Biochemist: The target is the Rgg C-terminal domain-containing HTH-type transcriptional regulator from Lactobacillus: MYWERDLSSIDELLDKLKQFGQHRLLNLLTKLLIVNVKDGLDCPMAQQCRQELCQRLLAVDKWTDNNNLLILFAYGVFILDSKHLDYFAKQLFERYQRIDGMPIKKVEILAIIAVNYLANDLHKGRGSHSGEAVDFLYSLPAHPHFLLYKLLAKYYKAVALENVEQQKKISRMLAEFGYRDLIVAFSTAP

The starting minibinder is: MSESEEVESELIEKLFWDLKKAVPFSSGYYGRKILGKNEKLQKILDKAEEIRDILEEIDKEKQ

Predicted starting complex, target first:
């Protein structure tokens, strides 16, 4: 099976990595994934992850150029406190005001961060000033790969403008195409 | 970049993109919503827990 072959590739990489020393970024990523998807944001491991992620992002000048830190940030959005989250997000969106010619995989990492930033805002009822994240998502290339990202930004704006009819229209359309769990997860805290 | 850092970065990217394939993207909240409904996601999480346990054991041996 295709997926089972991918897991075997991970095992091969992990075997190589065992020969080397500290693996602190990978360890933090696995903890972030477990916290986000399984254990929940209020567990003791989530508190540990929050402290470590914040420290690592503060310690690296131009951290936004480091793809590994970008990946960690994508999953750290829901864990960071609001002040640090907004500080790091502002650095990110100021750094990437122009994305023309960038590799599509990197653009997608940034888009995932932006969507998670908007979702976190909705989940915590922050009354956010997330215009930079919306603007970033609207600036994504007119490529089929990015359609869903732009639709989620449009949904966020409908919520921000208290346009209930538009919210329902977008929600219903996404649900009809099998994205019901996605739009519910995007808009409401678990 | 050292060989260790290159291998670690490759594994970070592999895990990230494999997870994105299993869950269309978005947040871990979406993953929690579908965790019991998606075998790929469950297998990725099992692998992540295995990786964490292995890395933490390595760190204990280096202390």
């Amino acid at each position: 099976m295709y997926w089972e072959r991918d897991l075997s590739s991970i095992d091969e990489l992990l075997d190589k990595l065992k020969q080397f020393g500290q693996h602190r970024l990978l360890n933090l990523l696995t903890k972030l994934l477990i916290v986000n998807v399984k254990d929940g944001l209020d567990c003791p491991m989530a508190q540990q992850c929050r402290q470590e992620l914040c420290q690592r992002l503060l310690a690296v000048d131009k951290w936004t150029d480091n793809n590994n830190l970008l990946i960690l940030f994508a999953y750290g959005v829901f864990i960071l406190d609001s002040k640090h989250l907004d500080y790091f997000a502002k650095q990110l969106f100021e750094r990437y005001q122009r994305i023309d010619g960038m590799p599509i995989k990197k653009v997608e990492i940034l888009a995932i961060i932006a969507v998670n930033y908007l979702a976190n805002d909705l989940h915590k009822g922050r009354g956010s000033h997330s215009g930079e994240a919306v603007d970033f998502l609207y600036s994504l290339p007119a490529h089929p790969h990015f359609l869903l990202y732009k639709l989620l930004a449009k949904y966020y704006k409908a919520v921000a403008l208290e346009n209930v009819e538009q919210q329902k229209k977008i929600s219903r359309m996404l649900a009809e195409f099998g994205y019901r769990d996605l739009i519910v997860a995007f808009s409401t805290a678990p | 970049m050292s060989e260790s850092e290159e291998v670690e970065s490759e594994l970070i990217e592999k895990l990230f993109w494999d997870l994105k394939k299993a869950v269309p993207f978005s947040s871990g909240y979406y993953g929690r919503k579908i965790l019991g409904k998606n075998e790929k996601l469950q297998k990725i999480l099992d692998k992540a827990e295995e990786i964490r346990d292995i890395l933490e054991e390595i760190d204990k041996e280096k202390q």

Where do they meet?

Structural biologist: The binder's first and third helices flank a hydrophobic patch around target Ile10, Leu26 and Leu29. Its second helix and the preceding loop reach target Val37, Phe78 and Leu182. All structures and rankings here are computed predictions of the interface, not measurements.

Biochemist: How does the binder fare with methionine in place of Arg32 and arginine in place of Glu56?

Structural biologist: That variant ranks lower than the parent sequence, meaning the best design so far. Met32 adds contact with target Tyr75, but Arg56 gives up a salt bridge to target Lys31, and binder Ser27 and Tyr29 lose packing.

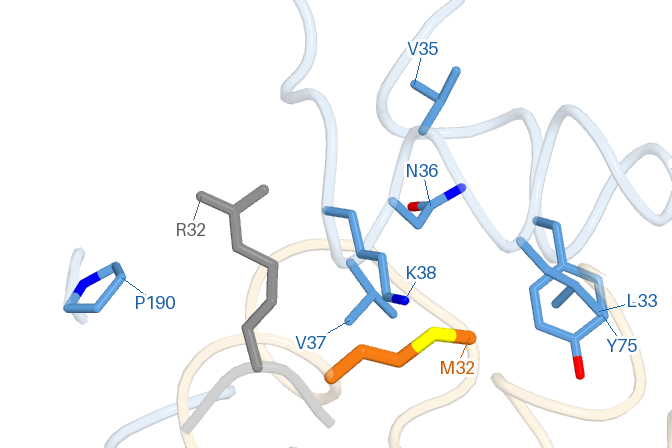
Methionine (orange) in place of Arg32 (gray), near target Asn36, Val37 and Tyr75 (blue). In every panel, a dashed line is a polar contact in that particular model; a bond that most other predictions lack is treated as absent in the text.

Biochemist: What about valine in place of Ser4 and glutamine in place of Ile12?

Structural biologist: It ranks lower. In the first helix, Ile12 nestles among target Leu25, Leu26, Leu29, Asn68 and Ile71. Glutamine keeps only Leu29, and its amide probably suits this greasy pocket poorly.

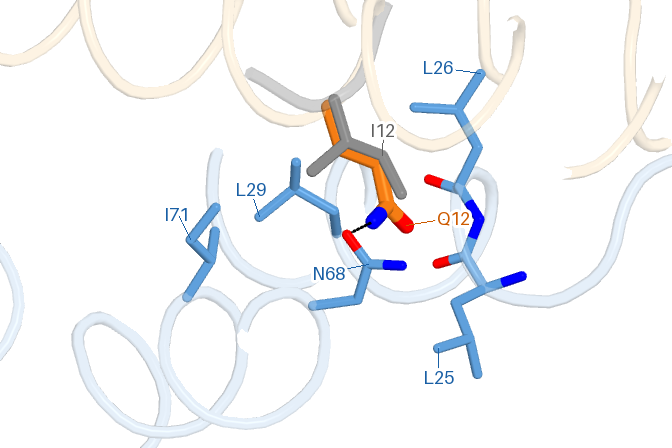
Glutamine in place of Ile12, near target Leu25, Leu29 and Ile71.

Biochemist: Threonine in place of Glu13, valine in place of Ala48 and histidine in place of Ile51?

Structural biologist: Together they rank lower. His51 hydrogen-bonds to target Asp11 but loses isoleucine's packing against target Leu26 and Thr30, apparently a poor trade. The other two positions change little.

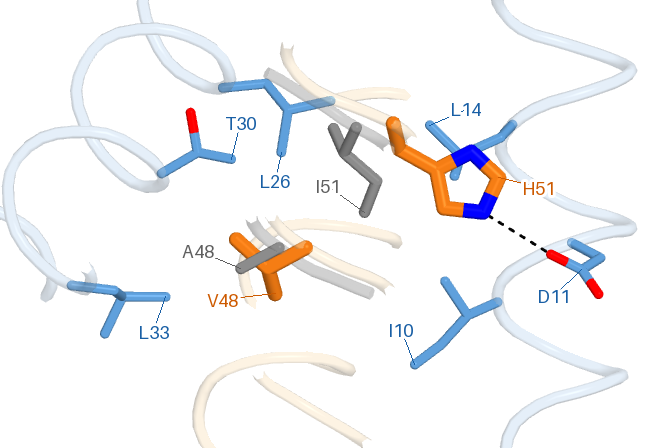
Histidine in place of Ile51 and valine in place of Ala48, near target Asp11, Leu26 and Thr30.

Biochemist: Tryptophan in place of Ile12, with glutamate in place of Tyr30?

Structural biologist: This ranks far lower. Trp12 occupies the same pocket, but binder Glu8 and Ser9 lose their hydrogen bonds, suggesting that its bulk displaces the helix. Glu30 also abandons target Asp181 and Leu182, perhaps repelled by the aspartate.

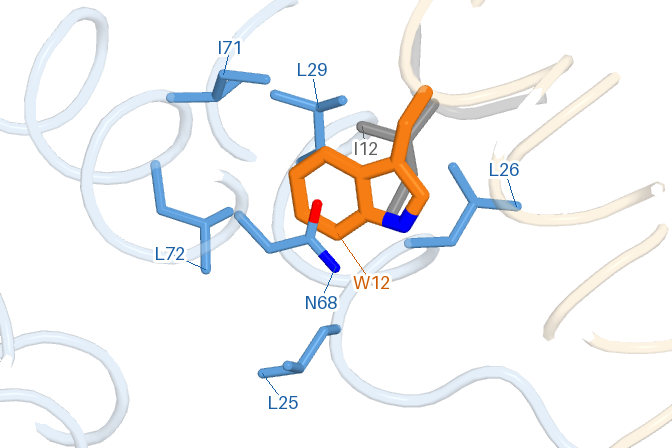
Tryptophan in place of Ile12, near target Leu25, Leu26 and Asn68.

Biochemist: Aspartate in place of both Pro24 and Ala48, and lysine in place of Arg52?

Structural biologist: The variant ranks far lower. It cannot be placed reliably on the target, so any explanation is tentative. Ala48 lies against target Thr30, where burying a charge could be costly.

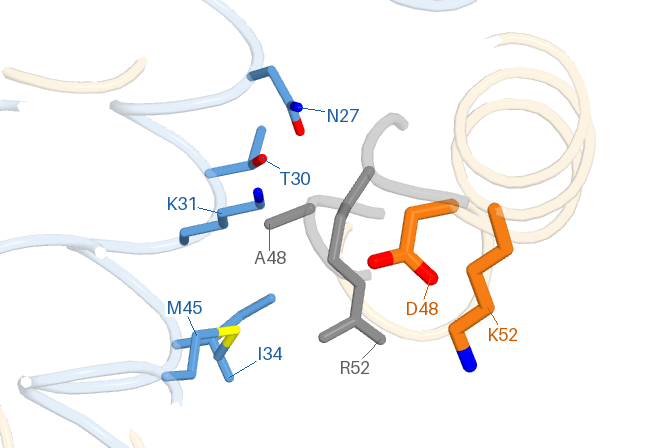
Aspartate in place of Ala48 and lysine in place of Arg52, overlaid on the parent's pose near target Thr30 and Ile34.

Biochemist: Phenylalanine in place of both Ser4 and Trp17, and glutamine in place of Lys14?

Structural biologist: These rank far lower too. Phe4 gains contacts and Phe17 keeps tryptophan's partners. Gln14 loses the salt bridge to target Asp6 and packing against target Ser9 and Ile10, which may contribute.

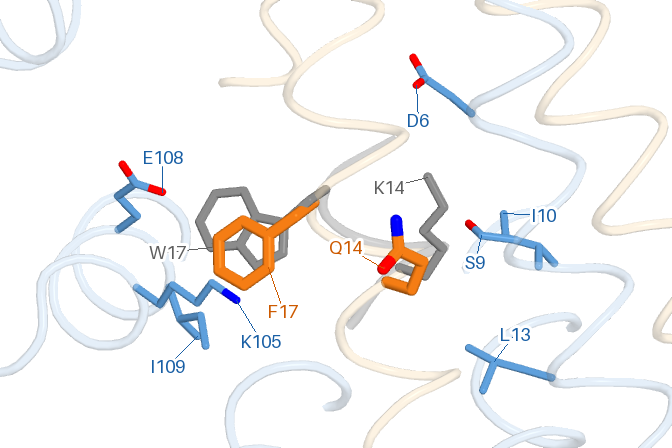
Glutamine in place of Lys14 and phenylalanine in place of Trp17, near target Asp6 and Ile109.

Biochemist: How about asparagine in place of Ser27 and isoleucine in place of Leu45?

Structural biologist: The pair ranks higher and becomes the parent sequence. Asn27, in the loop, stays against target Phe78, while Ile45 touches target Lys38 as well as Val37. Binder Arg32 and Leu35 gain contacts nearby, suggesting a snugger fit.

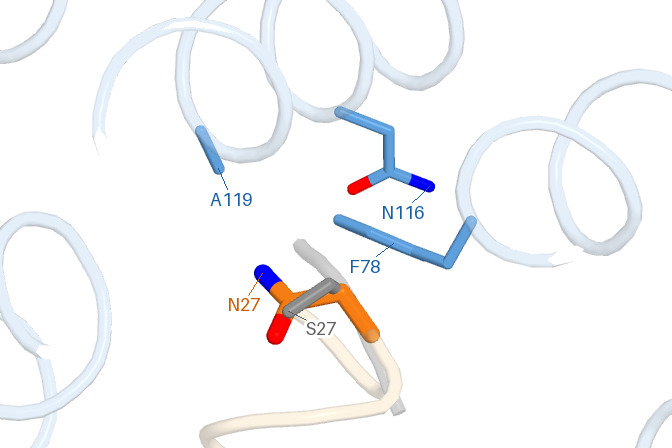
Asparagine in place of Ser27, near target Phe78 and Asn116.

Biochemist: Alanine in place of Ser4, tyrosine in place of Leu35 and asparagine in place of Asp59?

Structural biologist: This ranks higher, and all three carry forward. Their own contacts hardly explain it: Ala4 still meets target Phe20, Tyr35 still meets target Val37 and Lys38, and Asn59 remains peripheral. Elsewhere, binder Lys21 gains a hydrogen bond to target Tyr2.

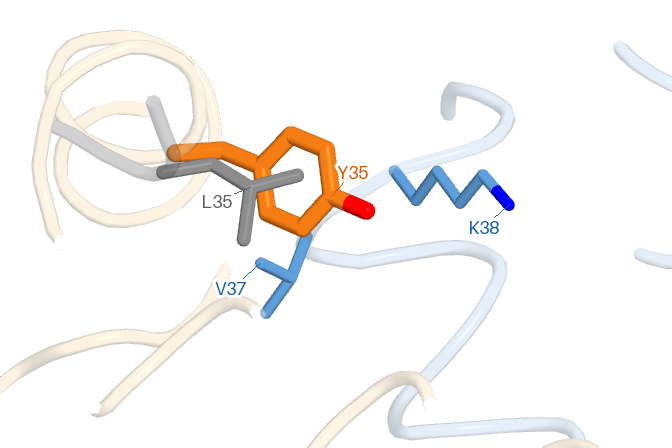
Tyrosine in place of Leu35, near target Val37 and Lys38.

Biochemist: Alanine in place of Glu13, serine in place of Lys20 and asparagine in place of Lys40?

Structural biologist: The combination ranks lower. Short, uncharged Ser20 loses lysine's salt bridge to target Glu108 and most of its contact with target Ile112. That probably outweighs Asn40's new hydrogen bond to target Trp3.

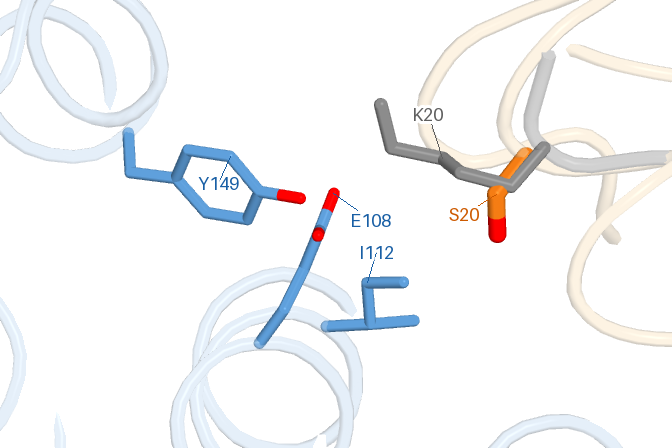
Serine in place of Lys20, near target Glu108 and Ile112.

Biochemist: Take arginine in place of Lys14, valine in place of Arg32, tyrosine in place of Lys47 and aspartate in place of Glu49.

Structural biologist: It ranks lower. Salt bridges to target Asp6, Asp11 and Lys38 disappear, as does Arg32's hydrogen bond to the backbone of target Asn36. Tyr47's hydrogen bonds to target Asp11 seem not to compensate.

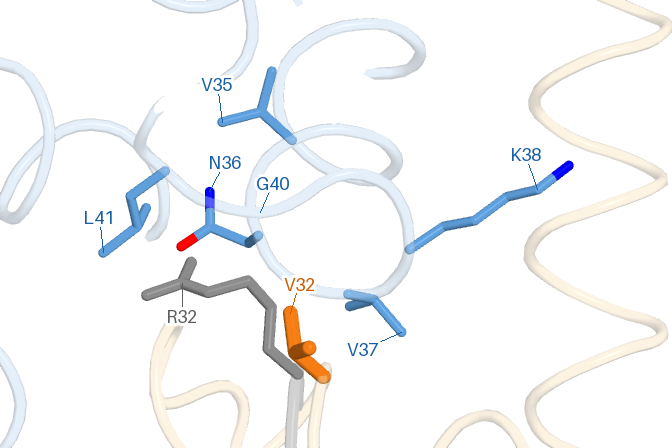
Valine in place of Arg32, near target Asn36, Val37 and Leu41.

Biochemist: Isoleucine in place of Glu49 and tyrosine in place of Arg52?

Structural biologist: The ranking is about level, so the parent sequence stays. Both keep their packing around target Ile34, and Tyr52 reaches target Met45. Added packing may offset the lost salt bridges to target Lys31 and Lys38.

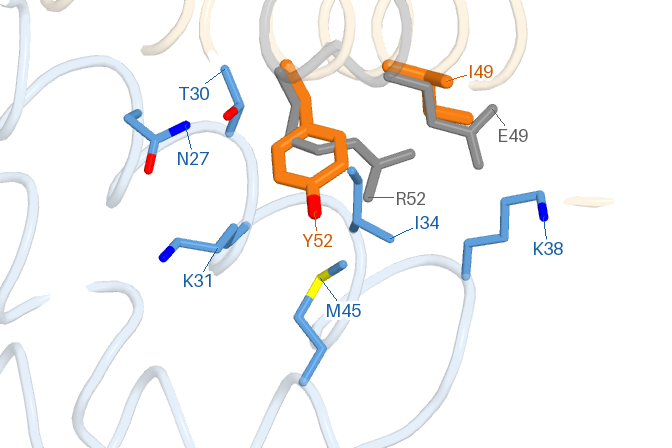
Tyrosine in place of Arg52 and isoleucine in place of Glu49, near target Ile34, Lys38 and Met45.

Biochemist: Alanine in place of Asp18, leucine in place of Gly31 and valine in place of Ile58?

Structural biologist: This ranks about the same and is not kept. Ala18 removes a negative charge beside target Asp6, Leu31 rests against target Val37, and Val58 keeps isoleucine's partners. Perhaps cancelling those gains, binder Lys14 loses its salt bridge and the first helix sheds some packing.

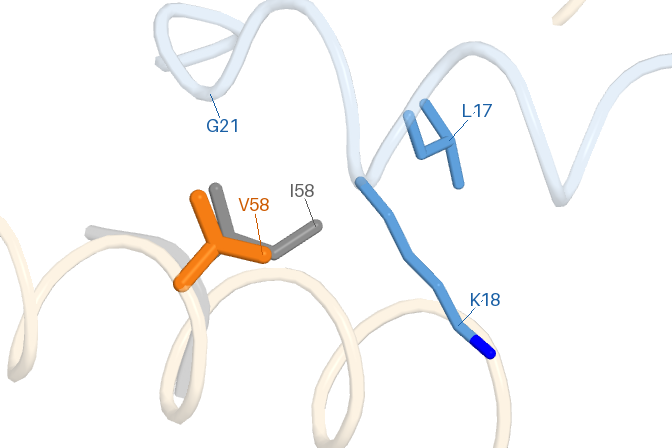
Valine in place of Ile58, near target Lys18 and Gly21.

Biochemist: And valine in place of Leu11, alanine in place of Asp18, isoleucine in place of Leu19 and leucine in place of Gly31?

Structural biologist: That set ranks higher, giving a new parent sequence. Val11 keeps most of leucine's contacts, and Ala18's backbone hydrogen-bonds to target Asp6. Ile19 shifts from target Tyr75 to Leu33, while Leu31 covers target Tyr75 and Val37. Ala18 and Leu31 brought no net gain alongside Val58, so this complementary packing may matter, though no replacement is isolated.

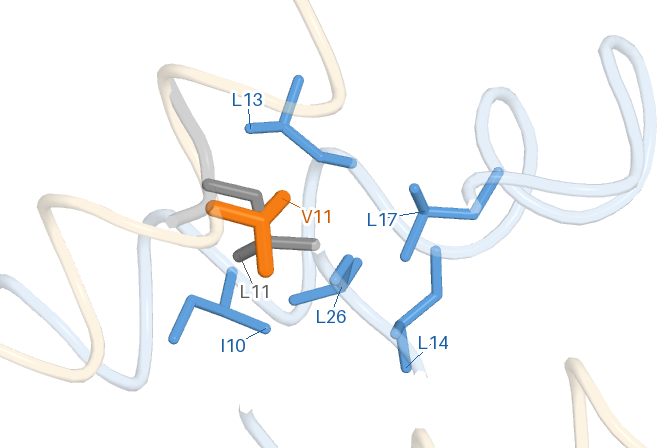
Valine in place of Leu11, near target Ile10, Leu13 and Leu26.

Biochemist: Phenylalanine in place of Tyr29 and serine in place of Ala48?

Structural biologist: The rank is essentially unchanged, and neither is kept. Phe29 still lies against target Phe78 and His123, so the hydroxyl looks dispensable. Serine seems small enough to fit beside target Thr30.

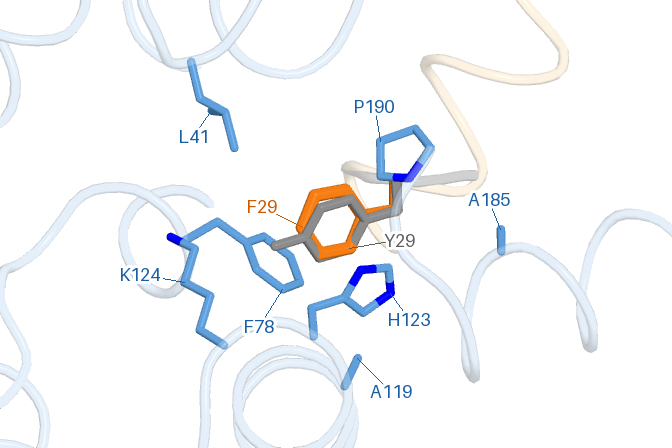
Phenylalanine in place of Tyr29, near target Phe78 and His123.

Biochemist: Isoleucine in place of Ala22, tryptophan in place of Glu49 and asparagine in place of Leu55?

Structural biologist: They rank lower. Ile22 loses steady contact with target Trp3, and Trp49 cannot form the salt bridge to target Lys38. Polar Asn55 lets go of target His23 and Leu26, plausibly uncovering part of the hydrophobic patch.

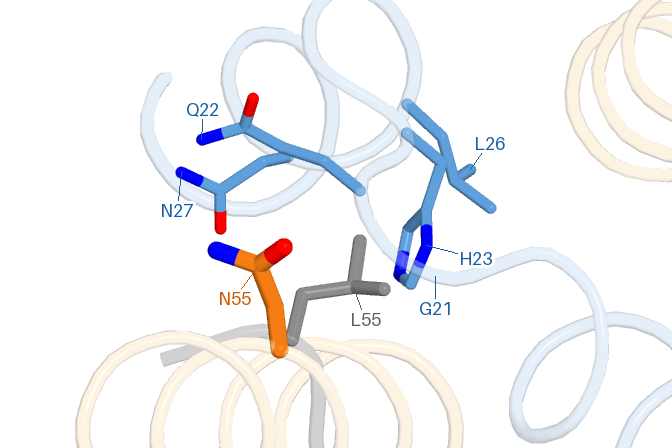
Asparagine in place of Leu55, near target His23, Leu26 and Asn27.

Biochemist: Valine in place of Glu13 and phenylalanine in place of Tyr35?

Structural biologist: It roughly ties with the parent sequence, which stays. Position 13 only grazes the target either way, and Phe35 preserves the ring's packing against target Val37 and Lys38.

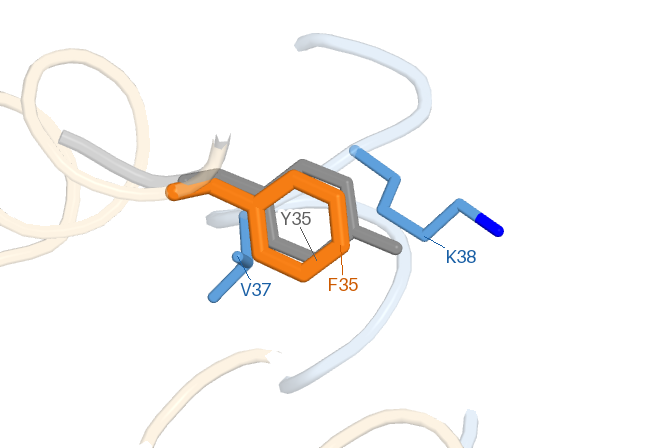
Phenylalanine in place of Tyr35, near target Val37 and Lys38.

Biochemist: Methionine in place of Ala18, isoleucine in place of Tyr30 and arginine in place of Ile44?

Structural biologist: This variant ranks far lower. Met18 trades its hydrogen bond to target Asp6 for packing against target Leu7 and Ile10, while Arg44 loses that leucine. Bulk and charge may disturb this corner. Ile30 keeps tyrosine's partners, so the contacts reveal no cost of losing the ring.

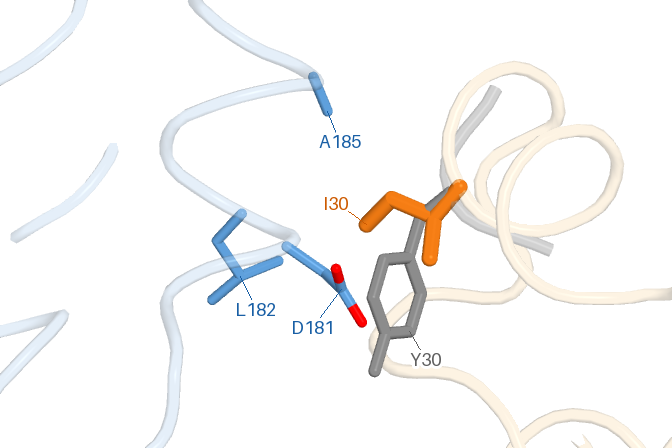
Isoleucine in place of Tyr30, near target Asp181, Leu182 and Ala185.

Biochemist: Which design is best overall?

Structural biologist: The one carrying Ala4, Val11, Ala18, Ile19, Asn27, Leu31, Tyr35, Ile45 and Asn59. It ranks far higher than the start, with a confidently predicted interface: MSEAEEVESEVIEKLFWAIKKAVPFSNGYYLRKIYGKNEKLQKIIDKAEEIRDILEEINKEKQ

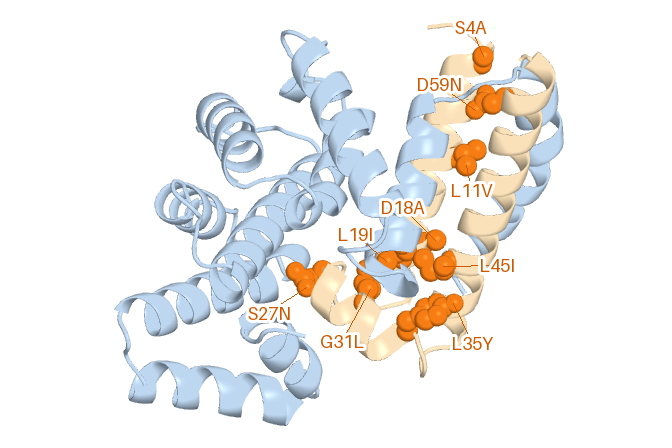
The final complex, with the target pale blue, the binder pale orange and replaced side chains as orange spheres.

Biochemist: So what does this target want from a binder?

Structural biologist: The predictions favor aliphatic side chains at binder positions 11, 12, 19, 51 and 55, against the leucine-rich patch, and at 31 and 45, by target Val37. Binder Phe16 and Phe25 pack extensively but are never varied, and either tyrosine or phenylalanine serves at 29 and 35.

Around that core, the favored design hydrogen-bonds to the target's backbone through Glu8 and Arg32, and to target Asn116 through Asn27. Its Lys14, Lys20 and Lys47 pair with target Asp6, Glu108 and Asp11, and positions 18 and 48 are small and neutral.

The rankings argue against polar residues at 12, 51 or 55, tryptophan at 12, charge at 44 or 48, and giving up Lys14, Lys20 or Tyr30. Because the replacements come in groups, each of these preferences is an inference.